# Sequence changes in a minibinder against a Mesorhizobium DapH/DapD/GlmU-related protein

The target is a DapH/DapD/GlmU-related protein from unclassified Mesorhizobium, possibly a single domain of it.

Target sequence: MSIITTGHPLDPSQRRAVTLGKPIAIERNVWIAAGATVIGGVTVGENAVVAAGSVVTRNVPPNTLVGGNPAQVIRSIGAD

Starting binder sequence: SYRALIFNISVDDLIFLFIIIKEDDKVYAELIEYDKETGKKTVIERKEMNKEEILKFFAKRFPEFADEVKEAVEKFFARN

Structure prediction before any mutation:
Amino acid sequence: MSIITTGHPLDPSQRRAVTLGKPIAIERNVWIAAGATVIGGVTVGENAVVAAGSVVTRNVPPNTLVGGNPAQVIRSIGAD
Amino acid sequence: SYRALIFNISVDDLIFLFIIIKEDDKVYAELIEYDKETGKKTVIERKEMNKEEILKFFAKRFPEFADEVKEAVEKFFARN
């Protein structure tokens, strides 16, 4: 149901909430599996892998497999 | 391999995802509108843009965040 009024404010802040979330950075050679969610402000480090369905709430170190909700380090991958 | 920088801009019931993808010598930008109520995604723009074009494109649409985005974009491009 919608109601049309003739007196709505012209001030954008009163009619339109506009916010900028913290950016997400994805570094090189990252694989984010299906259904994963990454929260704003997170950097996913180089060569990291995010398991399917994970919810990433903190930075993921390079060369790291994370998974779960909230995502946690499962193991290091690659040369380390 | 590629790097990405993702901004989330909330406008009322809509989310705008501004995605910068840098792959080797090419840079792409995408602007995607996501309607939280319906779950519908609409690609507003997807094309190759250099850093200056990206900043101009973003500032035209979201001038209130232009300085903050510029800082993050400059850092993103400064890394190789």

All structures and all effects of sequence changes described here are computed predictions rather than measurements.

## Trial 1. S10D/D12S

With S10D/D12S, the modelled interface is essentially unchanged, and the starting sequence remains the working design. Position 10, in the binder's first strand, keeps its backbone hydrogen bond to target T19. In the following loop, S12 retains the backbone pairing with target A17 but lacks the additional hydrogen bond that D12 makes there. Main-chain pairing can survive a change of side chain, which may explain the tolerance.

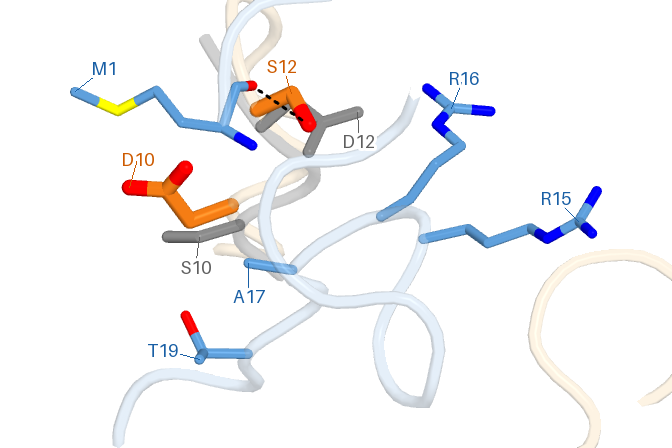
S10D/D12S near target R16, A17 and T19, with old side chains in gray, new ones in orange and target residues in blue. The close-ups each come from a single predicted structure, whose polar contacts are dashed; the text goes by what most predictions agree on, which may be fewer bonds.

## Trial 2. L5V/F62H

L5V/F62H makes the modelled interface deteriorate sharply, and both swaps are dropped. The binder can no longer be placed reliably on the target. Beforehand, L5 in the first strand rests against target A25, while loop residue F62 only grazes target R16. Valine has a shorter reach than leucine and histidine is more polar than phenylalanine, so either could weaken hydrophobic packing.

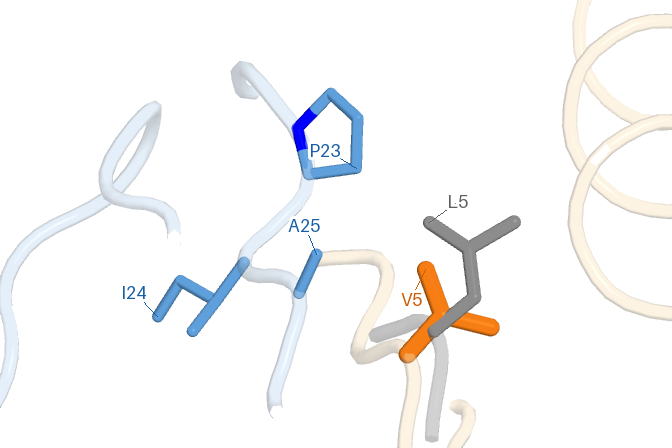
L5V beside target P23, I24 and A25.

## Trial 3. S1E/R3E/A4V

After S1E/R3E/A4V, the modelled interface deteriorates severely, and the working design stays as it is. No dependable binding pose emerges. In the starting complex, binder S1 touches target N29, R3 forms a salt bridge with target E27, and A4 pairs with the backbone of target I26. Reversing the charge at position 3 would turn attraction to E27 into repulsion. This is a plausible cause, although the other swaps may contribute.

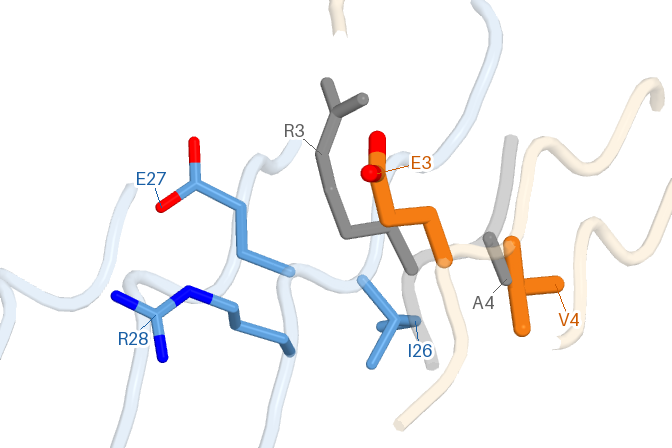
A4V and R3E with target I26, E27 and R28.

## Trial 4. A4L/L17N

With A4L/L17N, the modelled interface improves greatly, and this variant becomes the working design. Like the alanine it replaces, L4 hydrogen-bonds to the backbone of target I26 and lies against that residue. The larger leucine probably covers more of the hydrophobic isoleucine while preserving the strand pairing. Position 17, in the binder's second strand, has no lasting target contact as either residue, but an indirect contribution cannot be excluded.

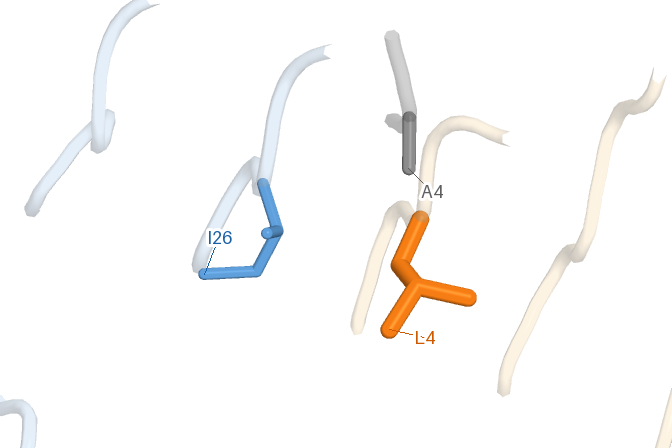
A4L next to target I26.

## Trial 5. S10F/K41E

S10F/K41E leads to a large deterioration of the modelled interface and is not kept. The binder shifts, and position 10 trades its backbone hydrogen bond with target T19 for one with A17, while its new ring meets target G7. Binder L5 loses target A25, I9 loses target L20, and D12 loses its backbone pairing with target A17. The strand appears to slip out of register. Position 41, in the fourth strand, stays off the interface, and it is unclear which swap drives the movement.

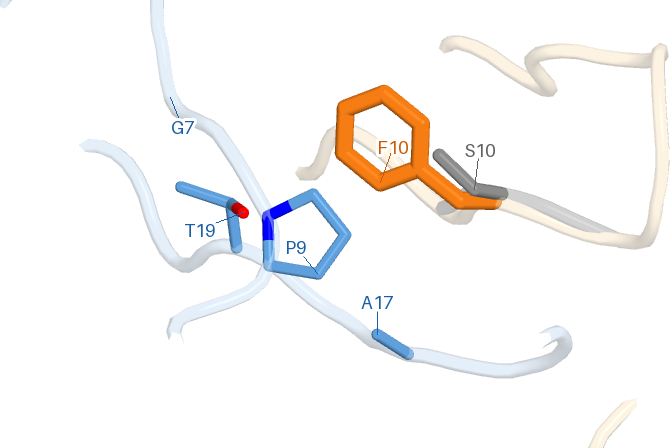
S10F with target G7, P9, A17 and T19, the old binder being superimposed on the new pose.

## Trial 6. N8P/S10F/Y28F

Under N8P/S10F/Y28F, the modelled interface improves, and all three swaps enter the working design. F10 now keeps the backbone hydrogen bond to target T19 and adds packing against it, so phenylalanine here does not in itself force the slip seen in trial 5. P8 preserves the backbone bond to target G21 and also nestles against that glycine. Proline may suit this spot by stiffening the strand where it follows a target loop.

Binder I9 loses its contact with target L20, and position 28, in the third strand, remains clear of the target. The added packing offers a reasonable explanation, but no single swap can be credited.

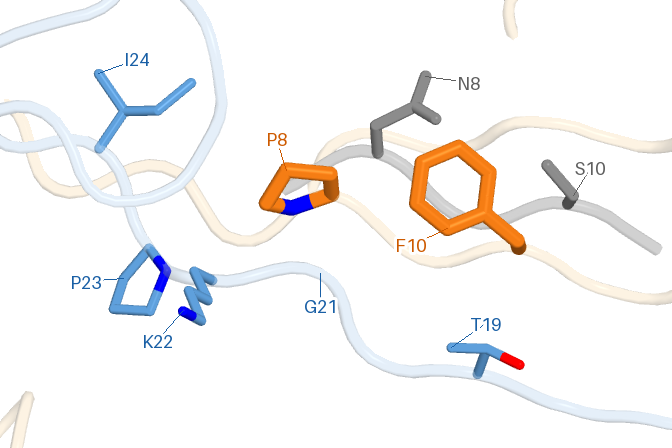
N8P and S10F along target T19, G21, K22 and P23.

## Trial 7. I6M/F7R/F16W

I6M/F7R/F16W causes the modelled interface to deteriorate steeply, and the swaps are discarded. The prediction no longer settles on a pose. In the working design, binder I6 pairs with and leans against target I24, F7 covers target L20 and P23, and F16 in the second strand touches target L10. Arginine would bring a charge onto the nonpolar patch under F7, a likely liability. Flexible methionine or bulky tryptophan could also disturb the fit.

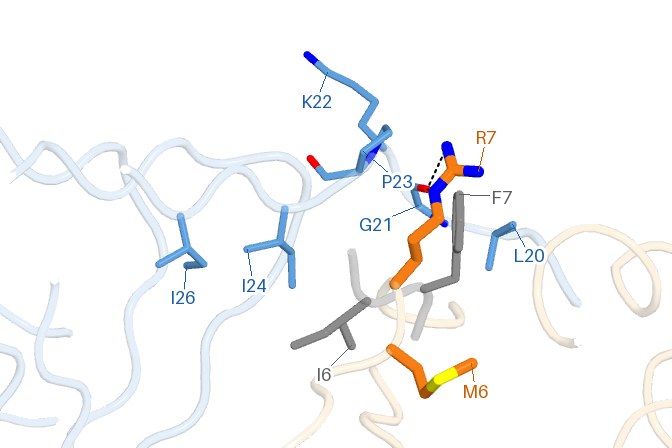
F7R and I6M facing target L20, P23, I24 and I26.

## Trial 8. L5K/D12S/F62V

When L5K/D12S/F62V is introduced, the modelled interface deteriorates markedly, so the working design is retained. K5 still reaches target A25 and adds P23, but brings a charge to a nonpolar surface. S12 gives up the aspartate's hydrogen bonds to target A17 and its packing with R16. V62 merely brushes target R15 and V18, whereas F62 rests on target L10.

Elsewhere, binder R3 loses its salt bridge to target E27, and F7 loses target L20. Since D12S is tolerated in trial 1, the swaps at positions 5 and 62 are the likelier causes.

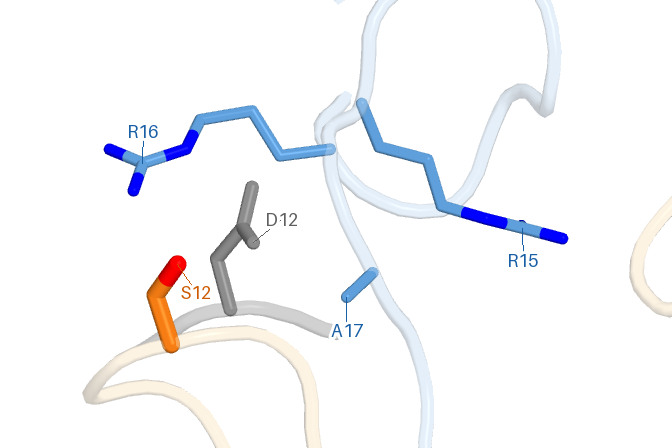
D12S near target R15, R16 and A17.

## Trial 9. F7H/F62Y

For F7H/F62Y, the modelled interface deteriorates sharply, and neither swap is adopted. The binder's placement becomes uncertain. Both swaps keep an aromatic ring but add polarity where phenylalanine meets hydrophobic residues: target L20 and P23 for position 7, and target L10 for position 62. Together with trial 7, this suggests that position 7 prefers a nonpolar side chain, though neither trial changes it alone.

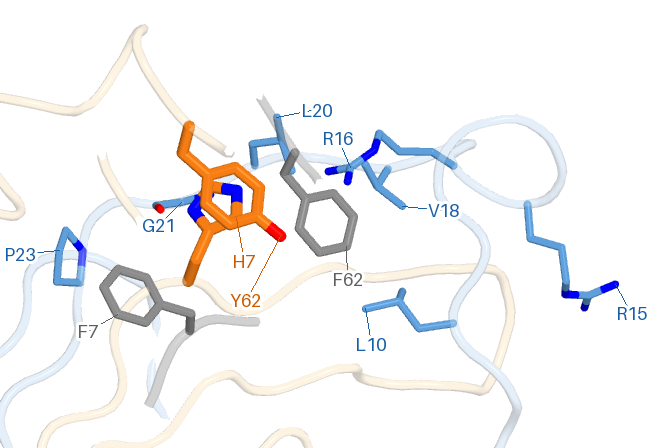
F7H and F62Y among target L10, V18, L20 and P23.

## Trial 10. I6L/D12Q

With I6L/D12Q, the modelled interface deteriorates, and the working design is left unaltered. L6 keeps both the backbone bond and the packing with target I24, whereas Q12 loses the aspartate's hold on target R16 and A17, only skimming the latter. New contacts from binder P8, F10 and V69 to target K22, G21 and L20, respectively, do not compensate. Beta-branched isoleucine may support the strand better than leucine, but the contacts do not establish which swap is responsible.

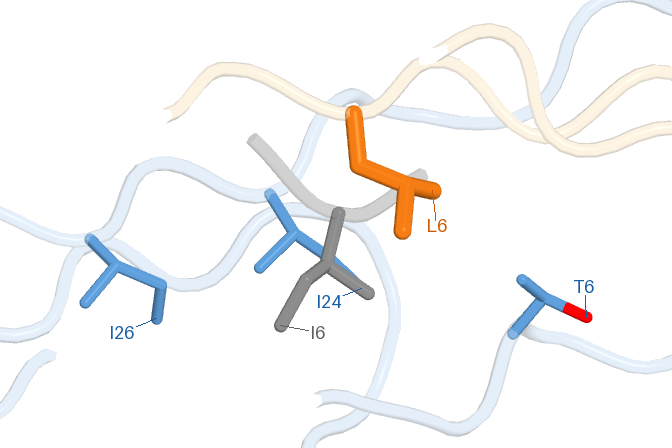
I6L with target T6, I24 and I26.

## Trial 11. D12G/Y34F

Following D12G/Y34F, the modelled interface improves, and the pair is carried into the working design. G12 makes no persistent contact with the target, so the aspartate's interactions with target R16 and A17 appear dispensable. Position 34, in the third strand, remains away from the interface.

F58 in the binder's first helix gains a contact with target L20, while binder F65 leaves target V18. Binder K22 also no longer sits near the like charge of target R28. Glycine may let the loop relax and the neighbouring side chains resettle, although an effect of Y34F is equally possible.

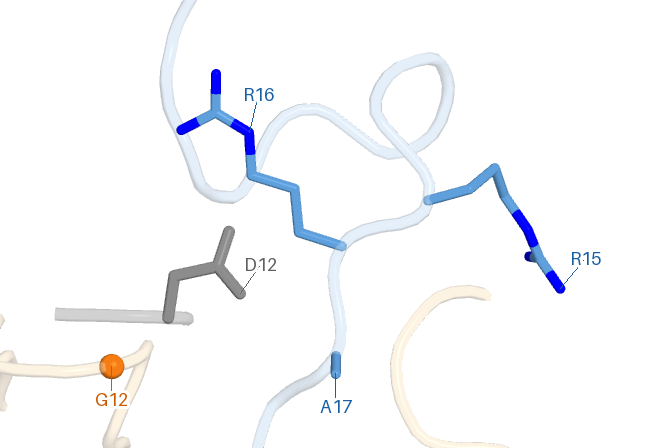
D12G beside target R15, R16 and A17.

## Trial 12. Y2R/V73I/K75N

Y2R/V73I/K75N leaves the modelled interface about the same and is not taken forward. Near the binder's N terminus, tyrosine only grazes target E27, R28 and N29; arginine does likewise and also brushes I26. Positions 73 and 75 lie in the second helix, off the interface. The pose shifts, with binder E68 and F65 meeting target L20 and V18 as F58 and F62 release them. These exchanges may roughly cancel.

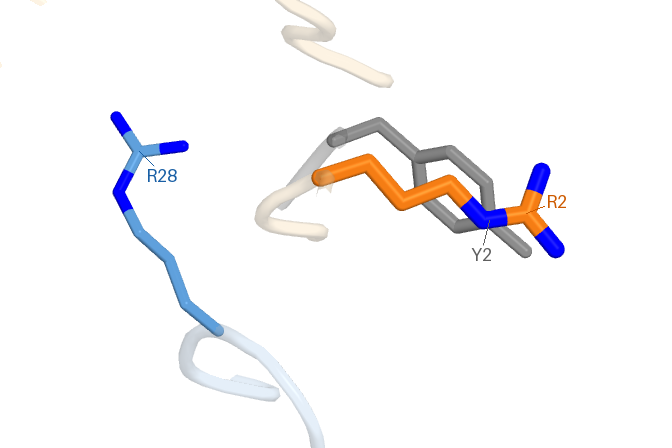
Y2R near target R28, in the Y2R/V73I/K75N variant.

## Trial 13. Y2R/A78N

The modelled interface holds steady with Y2R/A78N, and the working design stands. R2 makes the same glancing contacts as tyrosine and forms no salt bridge with nearby target E27. Position 78, in the second helix, does not engage the target before or after. Binder K60 gains a contact with target P12, and F62 with target L20, without evident benefit.

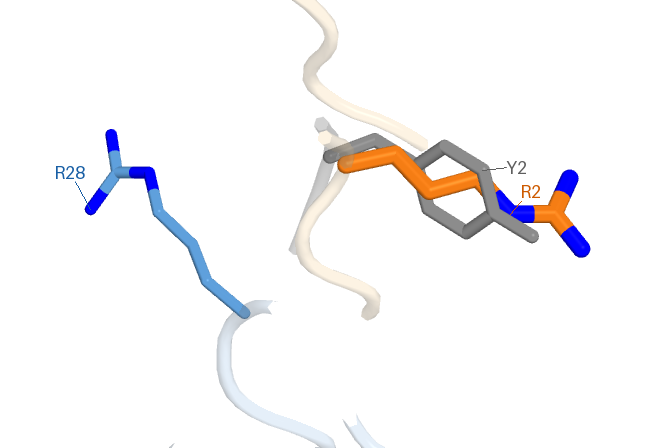
Y2R and target R28, in the Y2R/A78N variant.

## Trial 14. Y2R/F62W

Y2R/F62W produces no appreciable change in the modelled interface and is set aside. R2 stays peripheral, while W62 lies against target V18 as phenylalanine does, suggesting room for a larger hydrophobic ring. In the shifted pose, binder F65 gains target V18, but L5 and F58 lose target A25 and L20, respectively. Binder R3 and K22 also approach the positive charge of target R28, with no clear net cost.

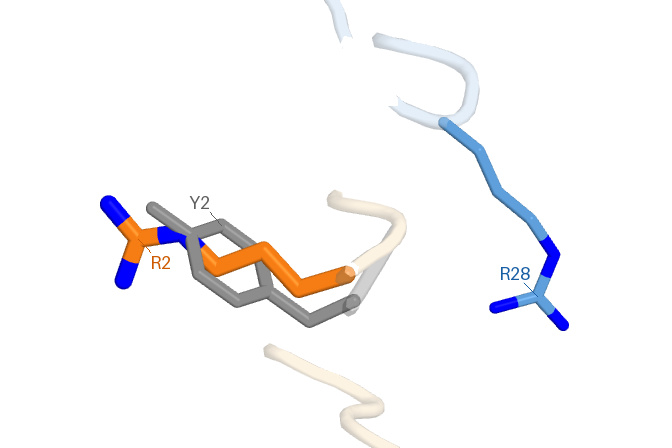
Y2R beside target R28, in the Y2R/F62W variant.

## Trial 15. Y2R/E37K/E71G

With Y2R/E37K/E71G, the modelled interface neither improves nor deteriorates noticeably, and the swaps are not retained. R2 again only skims target I26 through N29. Neither loop position 37 nor helix position 71 holds a target contact. As the pose moves, binder E68 and F65 replace F58 and F62 on target L20 and V18, L5 leaves target A25, and R3 nears target R28. The hydrophobic target loop seems to accept several arrangements of binder side chains.

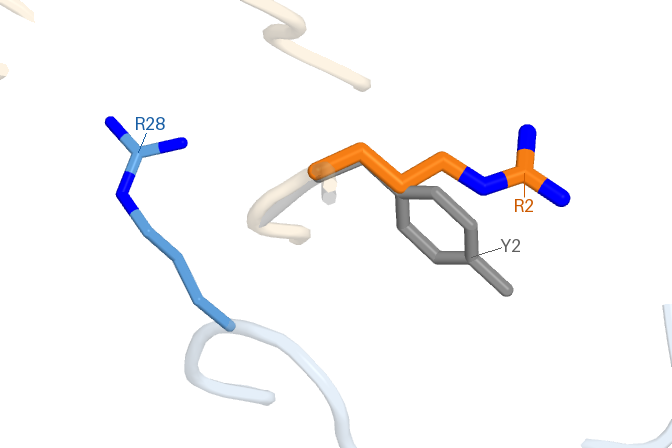
Y2R with target R28, the old binder being overlaid on the new pose.

## Trial 16. I6K/I9V

I6K/I9V makes the modelled interface deteriorate heavily, and the working design is kept. K6 maintains the backbone hydrogen bond to target I24 but loses the packing against it. I9 rests on target L20 in the working design, whereas the shorter V9 only brushes target V18, T19 and L20.

The pose shifts, costing binder S1 its hydrogen bond to target R28 and F58 its contact with target L20. Binder F65, E68 and V69 gain contacts on target V18 or L20, but these apparently cannot replace the first strand's own hydrophobic packing.

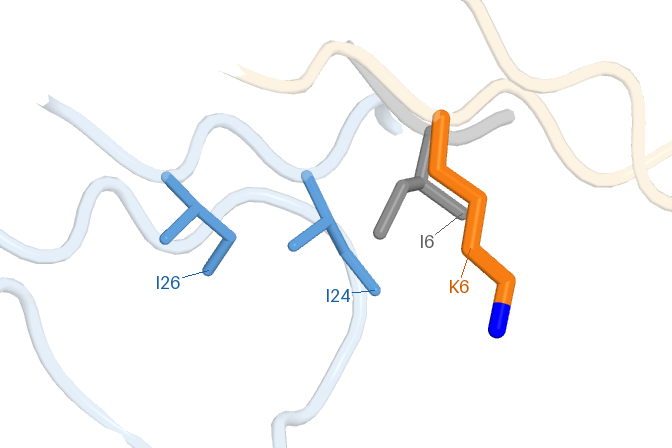
I6K facing target I24 and I26.

## Trial 17. Y2R/F16Y

After Y2R/F16Y, the modelled interface is much as before, and the working design does not change. R2 remains marginal, and position 16 has no stable target contact with either ring, which may be why the added hydroxyl is tolerated. The pose shifts: binder L5, F58 and F62 lose their target contacts, F65 gains target V18, and R3 and K22 move near target R28. These changes do not explain why the outcome is level.

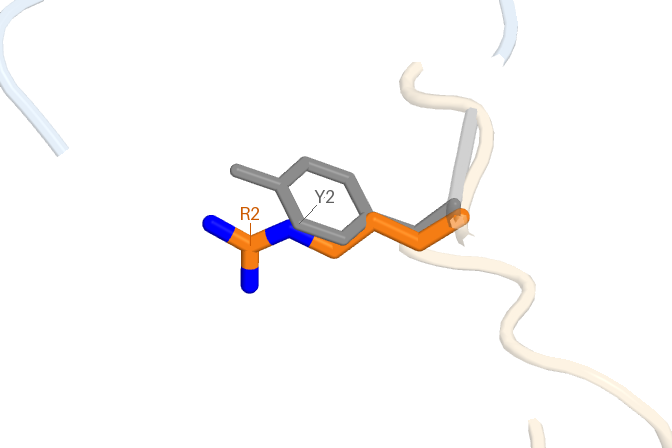
Y2R with the old binder laid over the new pose, and no target residue near enough to be shown.

## Final design and what the target favors

The best design overall is the one from trial 11, carrying A4L/N8P/S10F/D12G/L17N/Y28F/Y34F. Its modelled interface is greatly improved over the start and is predicted with confidence.

Final binder sequence: SYRLLIFPIFVGDLIFNFIIIKEDDKVFAELIEFDKETGKKTVIERKEMNKEEILKFFAKRFPEFADEVKEAVEKFFARN

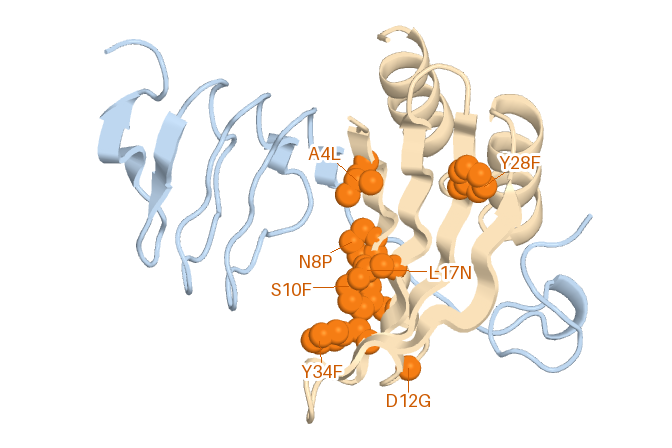
The final complex, with the target in pale blue, the binder in pale orange and side chains that differ from the start as orange spheres.

The predictions favor a binder strand that pairs with the target's strand at I24 to I26 and continues along the preceding loop. Binder positions 4, 6, 8 and 10 make backbone hydrogen bonds to target I26, I24, G21 and T19, respectively. The preferred side chains are leucine at 4, isoleucine at 6, proline at 8 and phenylalanine at 10, each lying against its partner.

The intervening positions are also nonpolar: L5 on target A25, F7 on L20 and P23, I9 on L20, and V11 on R16 and V18. Binder F58, F62 and F65 add aromatic cover over target V18 and L20, with tryptophan tolerated at 62. At the polar end, binder R3 and R79 form salt bridges with target E27, while S1 and N80 hydrogen-bond to target R28. Position 12 needs no target contact and accommodates glycine, and arginine at position 2 offers no gain.

Because the swaps come in combinations, individual preferences remain inferences. The predictions weigh against an acidic residue at 3, charged or polar residues at 5 to 7, shorter side chains at 5 and 9, smaller or more polar residues at 62, and changes that pull the strand out of register.